# Editing a nanobody against a DUF1330 domain-containing protein

The target is a bacterial DUF1330 domain-containing protein.

Target sequence: MNKQNLSRRQFLGSSSAAGLAIASGLGVTQSANAHVVEINAISPTQEQLQEFLALPEQPVVMVNLLKFKADGGAAEYAKYSAGVGPLLEKVGARIIFSSTTAMCFLGNGDWDAIALVEYPRPAALLQMSSSPEYQAIAGFRQDGLAGQINYAVWQNA

Starting nanobody, numbered sequentially along the chain: QVQLQESGGGLVQPGGSLRLSCAASGLTGSILYMSWYRQAPGKERELVATTFYYFGGEQYADSVKGRFTISRDNAKNTVSLQMNSLKPEDTAVYYCNLMTIDLDTTEEYWGQGTQVTVSS

Structure prediction before any mutation:
């Protein structure tokens, strides 16, 4: 097996603004989506993924804002949660905060749960996500969620 | 050595259909995504469609939504682009693009391109 150190390359082209998921039913009424934060994204755009891979090689916290499907979504997501812990450990990641939303105190967010997961490096998330073991449980996450927003953040001292 | 083998380009009348295919071989890591790009004469290369392996889902350029469908065969590491309702504006060289990850190293690969010409 070749162990050559392959460096990350920049994309040759920029992604179009179509990285937003207009595949949602929201594309029917364009005015309803002005200035609305995307809540139904399933995957990053190529541009978002490239920017993530270009982050410094240091610990990163992934903020997960989760909205469950009304008809059993939380139970389906729990199947994912039961399986993901060992996979996080394999890449050196850990859940640093897990929660259930009690109420939206200010603003109009309607999130059911917030979770913070620390990864030792941005690439660790992708190593886990691309593994066969993760892919075996990824469907439980997708089937459980009505929507999500993820942020990559730096933890301040 | 990673290689991308493209096929399916050609000449078609407006309103017609073509199916592009791209097979990846020689992989030493995992596929993060496969994409189709296109480049018309005098223009920059632009993203057409992407299929993501680990997140699931697809991304499409606005100009092709509803007309093009990207699909994949994981067992053969092959991606296809079904192009329907083709327009003269779709005329371009179409390139297969592959992003891989091996441990914590990513690498990008490009095919040689296949010509699609939509002309009456």
């Amino acid at each position: 097996m070749n162990k050559q150190n392959l460096s990350r390359r920049q994309f040759l082209g920029s992604s179009s603004a179509a990285g937003l998921a207009i595949a949602s039913g929201l594309g029917v009424t364009q005015s309803a989506n002005a200035h609305v934060v995307e809540i139904n994204a399933i995957s990053p755009t190529q541009e978002q993924l490239q920017e993530f891979l270009a982050l410094p090689e240091q610990p990163v916290v992934m903020v997960n804002l989760l909205k469950f499907k009304a008809d059993g979504g939380a139970a389906e997501y729990a199947k994912y949660s039961a399986g993901v812990g060992p996979l996080l450990e394999k890449v050196g990641a850990r859940i640093i905060f897990s929660s259930t939303t009690a109420m939206c105190f200010l603003g109009n967010g309607d999130w059911d749960a917030i979770a913070l997961v620390e990864y030792p490096r941005p690439a660790a998330l992708l190593q886990m996500s691309s593994s066969p073991e993760y892919q075996a449980i990824a469907g439980f996450r997708q089937d459980g969620l009505a929507g999500q927003i993820n942020y990559a953040v730096w933890q301040n001292a | 050595q990673v290689q991308l083998q493209e096929s399916g380009g050609g000449l078609v009348q407006p309103g017609g259909s073509l199916r592009l295919s791209c097979a990846a071989s020689g992989l030493t890591g995992s596929i993060l995504y496969m994409s189709w790009y296109r480049q018309a004469p005098g223009k920059e290369r632009e993203l057409v469609a992407t299929t993501f392996y680990y997140f699931g889902g697809e991304q499409y350029a606005d100009s092709v939504k509803g007309r093009f469908t990207i699909s994949r065969d994981n067992a053969k590491n092959t991606v296809s682009l079904q192009m329907n309702s083709l327009k003269p504006e779709d005329t371009a060289v179409y390139y297969c693009n592959l992003m891989t990850i091996d441990l914590d190293t990513t690498e990008e690969y490009w095919g040689q391109g296949t010509q699609v010409t939509v002309s009456s």

All structures and outcomes here are computational predictions, not measurements.

## CDR1 and CDR2 around the target's Q46

The binder's S35, in CDR1, hydrogen-bonds to the target's Q46. How does S35K bind compared with the starting design? Far more weakly, the prediction says. No reliable pose emerges, perhaps because a long, charged lysine cannot fit where serine did.

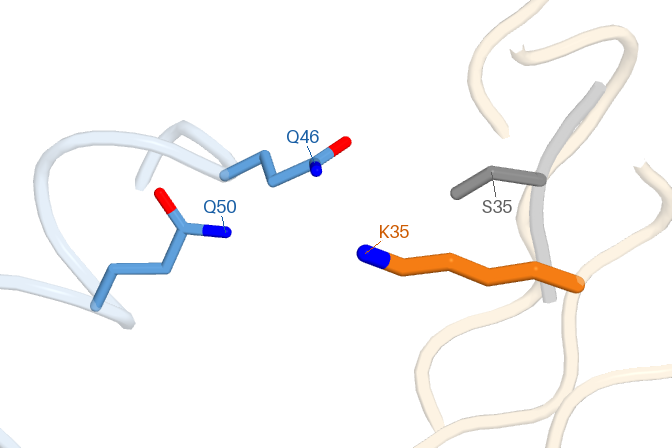
S35K near the target's Q46 and Q50, with the old side chain gray, the new one orange and target residues blue. Only one of the repeated predictions is pictured each time, with dashes for its possible hydrogen bonds; some don't hold up in repeat predictions, and the text doesn't count them.

The binder's L32 rests on the target's L126, while F55 in CDR2 meets S43 and P44 and bonds to Q142 through its backbone. Do L32N and F55Y change the hold? Yes, the predicted hold is much weaker. Both add polarity, but without a trustworthy pose neither can be singled out.

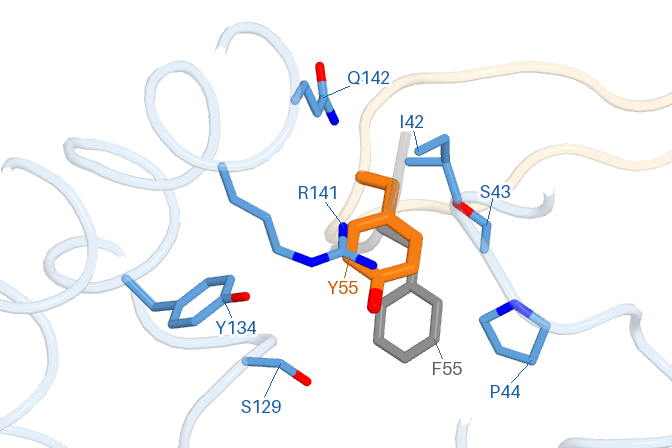
F55Y with the target's I42, S43, P44, S129, Y134, R141 and Q142.

The binder's F52 lies against the target's T45. Would I regret ordering F52I? No, predicted binding improves, and this becomes the incumbent, the best design so far. The pose shifts, I52 meets the target's Q46 and L49, and the binder's T50 also packs against Q46. A compact, branched side chain seems to fit better than a ring.

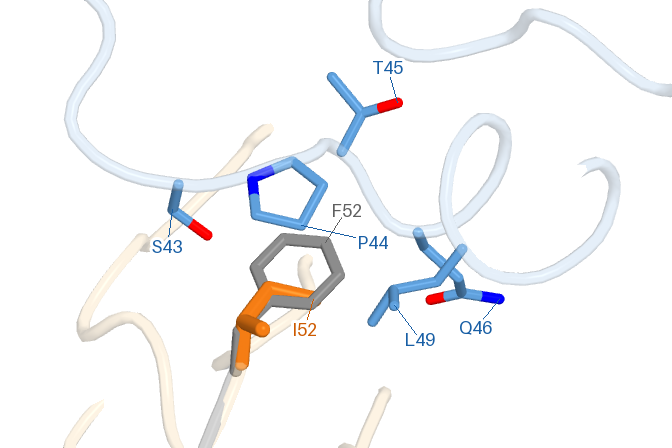
F52I near the target's T45, Q46 and L49, with the old binder overlaid on the new pose.

The binder's Y33 now touches the target's Q46 and hydrogen-bonds to Q50, while G56 grazes I42 and S43. Do Y33W and G56T disrupt association? No, it is predicted to be about the same, so the incumbent stays. W33 covers the target's Q46, L49 and Q50, and T56 reaches Q142. The added packing may just offset the lost hydrogen bond.

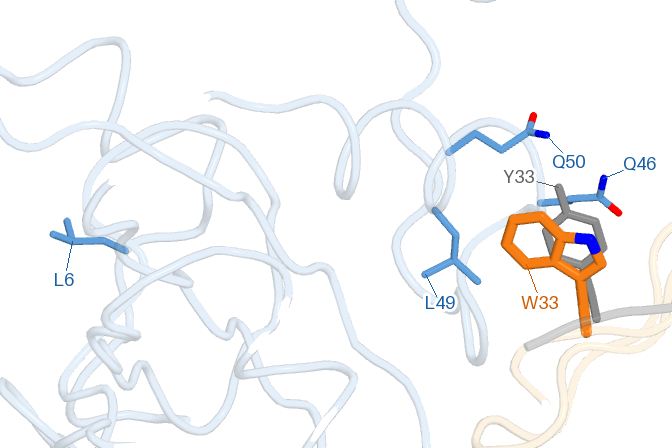
Y33W with the target's L6, Q46, L49 and Q50.

In CDR2, Y53 has no steady partner, and Y54 lies on the target's S129, S130 and Q135. Do Y53T and Y54P enhance affinity, reduce it or leave it alone? They enhance predicted affinity, and both carry forward. In a shifted pose, T53 meets the target's S130 and Q135, with a backbone hydrogen bond to the latter. P54 sits on the target's L126, and F55 gains Y134. Smaller residues and a stiffer loop may seat CDR2 better, though the credit cannot be divided.

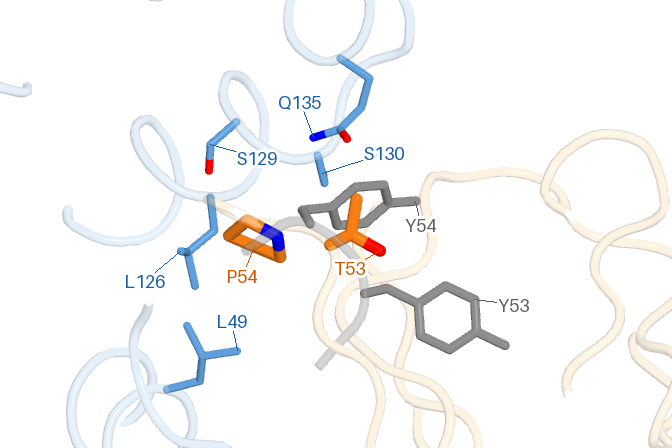
Y53T and Y54P with the target's L49, L126, S129, S130 and Q135.

In CDR1, L32 still contacts the target's L126, and S35 still bonds to Q46. Do L32F and S35A help, hurt or do neither? They hurt badly in the prediction, which finds no convincing pose. The bulkier ring, the missing hydroxyl or both could be responsible.

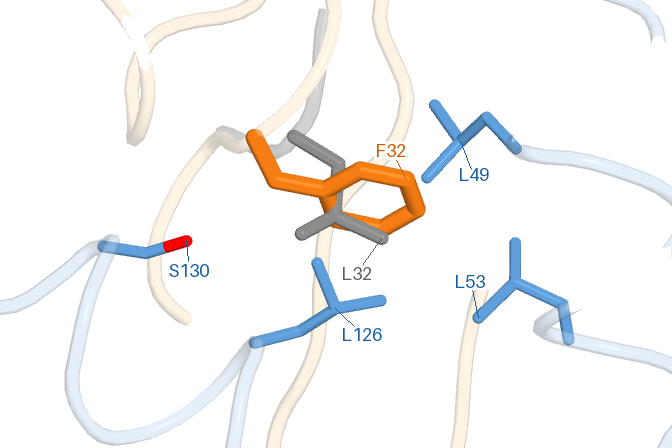
L32F with the target's L49, L53, L126 and S130.

## CDR1 and CDR3 along the target's L53 and L126

The binder's S30 touches the target's S130, and T106 in CDR3 touches L53. How does a variant with S30N and T106V compare? It is predicted to bind more tightly and becomes the incumbent. Both positions keep their partners, and L32 now also reaches the target's L53. Valine replaces threonine's hydroxyl with a methyl, which plausibly suits a leucine neighbour, but this step does not separate the edits.

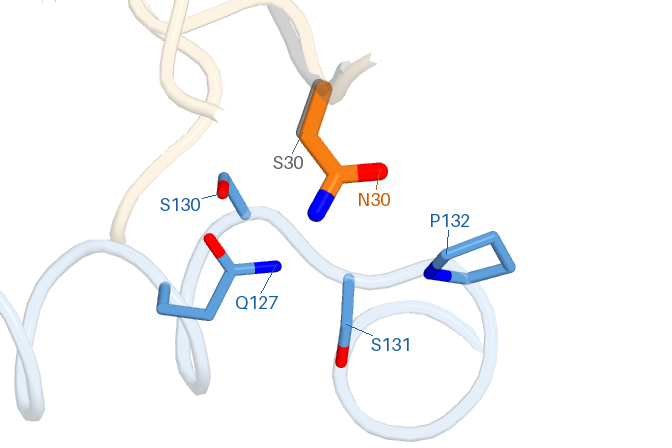
S30N with the target's Q127, S130, S131 and P132.

In CDR3, I101 contacts the target's A123, L126 and Q127, while D104 forms a salt bridge with R121 and lies near the like-charged E57. Do I101Y and D104Y alter the grip? Yes, the modelled grip is far weaker, and both are dropped. The salt bridge goes, Y101 and L32 lose the target's L126, and the binder's L103 loses its backbone bond to Q127. Giving up both a charge pair and hydrophobic packing probably explains it.

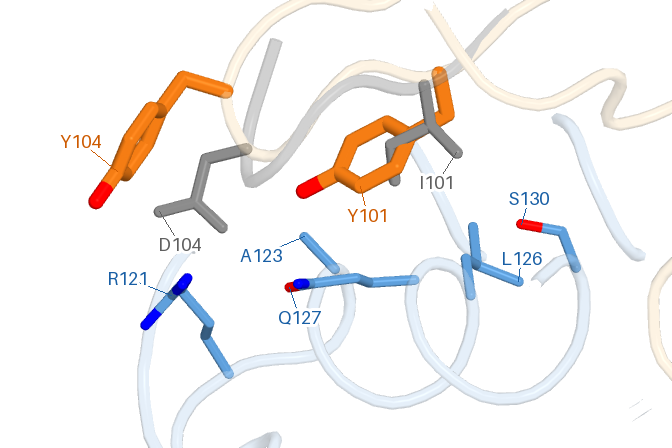
I101Y and D104Y with the target's R121, A123, L126, Q127 and S130.

The binder's Y33 spans the target's Q46, L49 and Q50, and D104 pairs with R121. Would I regret Y33N with D104E? Not really: predicted binding hardly changes, and the incumbent stays. E104 keeps the salt bridge and adds the target's A123, A124 and Q127. N33 hydrogen-bonds to Q46, but the binder's S35 and framework Y37 stop doing so. Gains and losses may cancel.

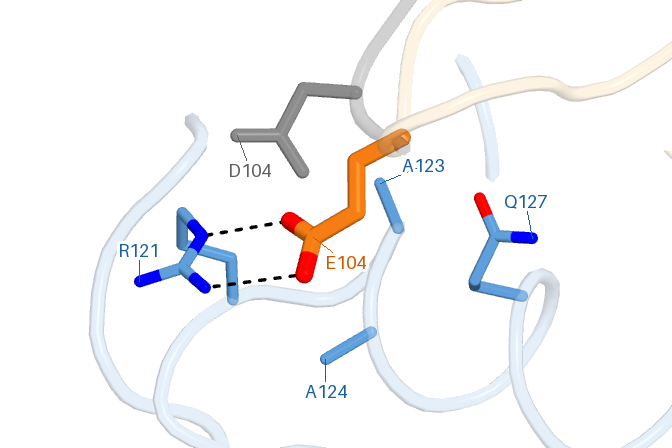
D104E with the target's R121, A123, A124 and Q127.

Does Y33N disrupt association when paired with I101Y, which replaces the isoleucine on the target's A123, L126 and Q127? Yes, severely, according to the model. N33 keeps only the target's Q46, which the binder's T50 and I52 both leave, and Y101 again misses L126. Since Y33N was tolerated beside D104E, suspicion falls on I101Y, without proof.

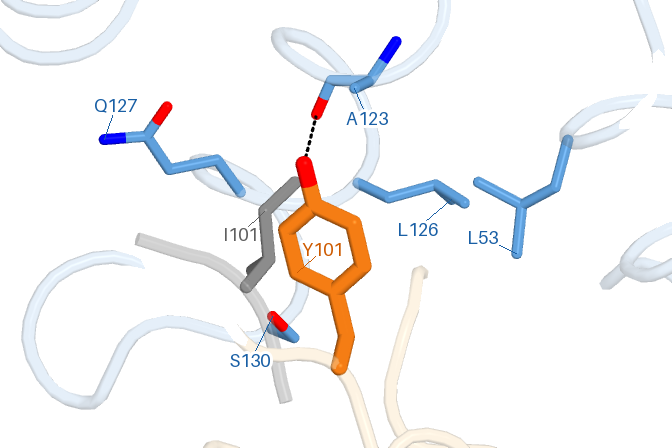
I101Y with the target's L53, A123, L126, Q127 and S130.

## CDR2 and the target's S43 loop

The binder's F55 now nestles among the target's S43, P44, L125, S129, Y134 and R141, while Y33 hydrogen-bonds to Q50. What do Y33W and F55I do to affinity? They reduce predicted affinity, so neither is kept. W33 retains its neighbours but loses the hydrogen bond. I55 packs only against the target's S43 and P44, with a backbone bond to Q142, suggesting that isoleucine cannot fill the ring's space.

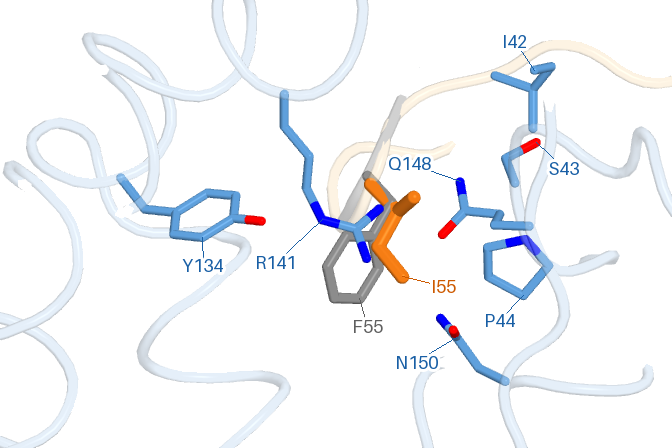
F55I with the target's I42, S43, P44, Y134 and R141.

The binder's I52 sits on the target's T45 and Q46, and G57 brushes S43. Do I52Y and G57A help or hurt? They hurt predicted binding greatly. Y52 moves to the target's L49, while A57 adds nothing. The pose shifts, pulling P54 off the target's L126 and F55 off L125. A ring at 52 may again be too bulky.

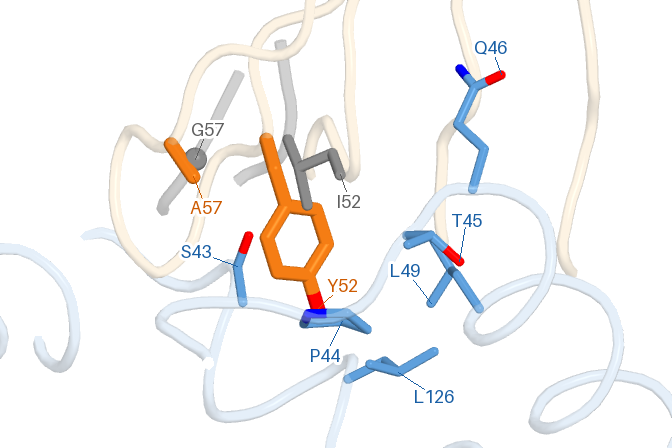
I52Y and G57A near the target's S43, T45, Q46, L49 and L126.

With G57 skimming the target's S43 and I101 on A123, L126 and Q127, how do G57D and I101V compare with the incumbent? They are expected to bind far more weakly. D57 gains the target's I42 and a hydrogen bond to S43, but V101 keeps only Q127. The pose moves, and the binder's T50 loses its bond to Q46. Valine may be too short, or aspartate may push CDR2 out of place.

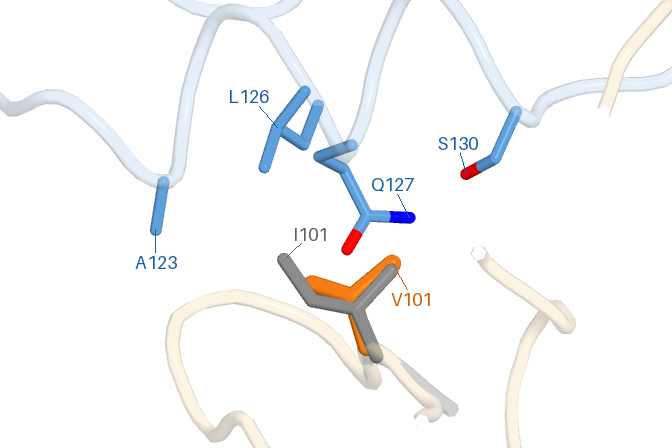
I101V with the target's A123, L126, Q127 and S130.

Does F55I alone, removing the ring that reaches the target's L125, S129, Y134 and R141, change the hold? Yes, the computed hold weakens sharply. I55 loses those partners, and the pose shifts, taking L32 off the target's L53. The ring appears to anchor the loop. The contacts do not clearly explain why the drop was milder alongside Y33W.

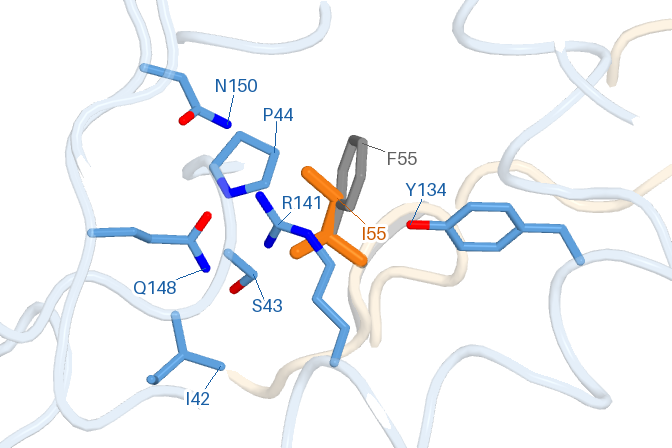
F55I on its own, near the target's S43, P44, Y134 and R141.

## CDR1 and its neighbours on the target's helices

The binder's L32 bridges the target's L53 and L126. Would I regret ordering L32H? Probably: predicted binding gets much worse, with no dependable pose. A polar ring is likely a poor match for two leucines.

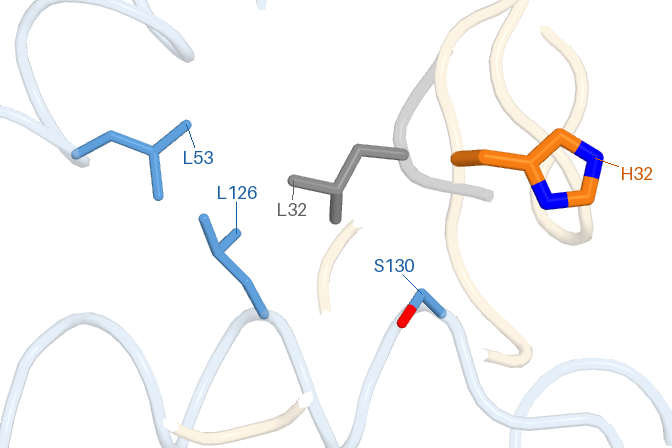
L32H overlaid on the incumbent's pose, with the target's L53, L126 and S130.

The binder's N30 contacts the target's S130, and I52 contacts T45 and Q46. Do N30Q and I52Y disrupt association? Yes, the predicted disruption is large. Q30 only skims the target's S130, S131 and P132. Y52 meets L49 and bonds to Q46's backbone, but the binder's S35 loses its bond to Q46 and F55 leaves Y134. Tyrosine may crowd this spot, though it is never tested alone.

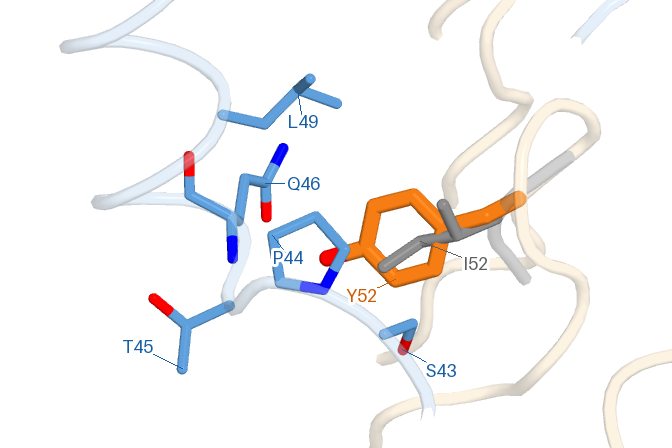
I52Y with the target's S43, P44, T45, Q46 and L49.

The binder's L32 and V106 share the target's L53, and L32 also touches L126. Do L32K and V106P enhance or reduce affinity? They greatly reduce predicted affinity, leaving no credible pose. Lysine brings charge to a hydrophobic patch, and proline may distort CDR3.

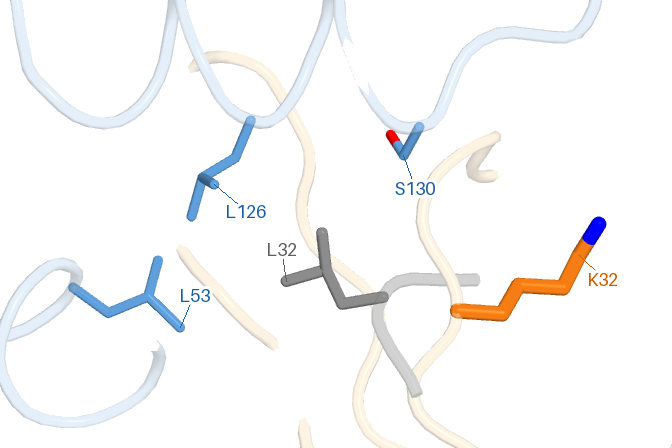
L32K overlaid on the incumbent's pose, with the target's L53, L126 and S130.

## What the target wants

The best design carries S30N, F52I, Y53T, Y54P and T106V. It has a confidently modelled interface and is predicted to bind far better than the start.

Final sequence: QVQLQESGGGLVQPGGSLRLSCAASGLTGNILYMSWYRQAPGKERELVATTITPFGGEQYADSVKGRFTISRDNAKNTVSLQMNSLKPEDTAVYYCNLMTIDLDTVEEYWGQGTQVTVSS

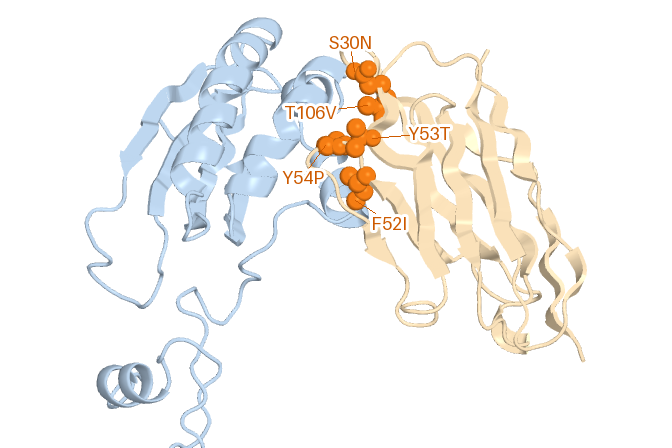
The final complex, with the target pale blue, the binder pale orange and the changed side chains as orange spheres.

The predictions favor aliphatic side chains against the target's L53 and L126: leucine at binder position 32, isoleucine at 101 and valine at 106. Every variant replacing L32 or I101 fares much worse, although only L32H is tested alone.

Around the target's Q46, they favor hydrogen bonds from the binder's S35, Y37, T50 and Q59, with a compact isoleucine at 52. CDR2 does best with T53 and P54 together and a phenylalanine at 55 that reaches the target's Y134 and R141. An acid at binder position 104 pairs with the target's R121, while position 33 appears more forgiving.

The models argue against lysine at binder position 35, polar or bulky replacements at 32, rings at 52 or 101, and trading the ring at 55 for isoleucine.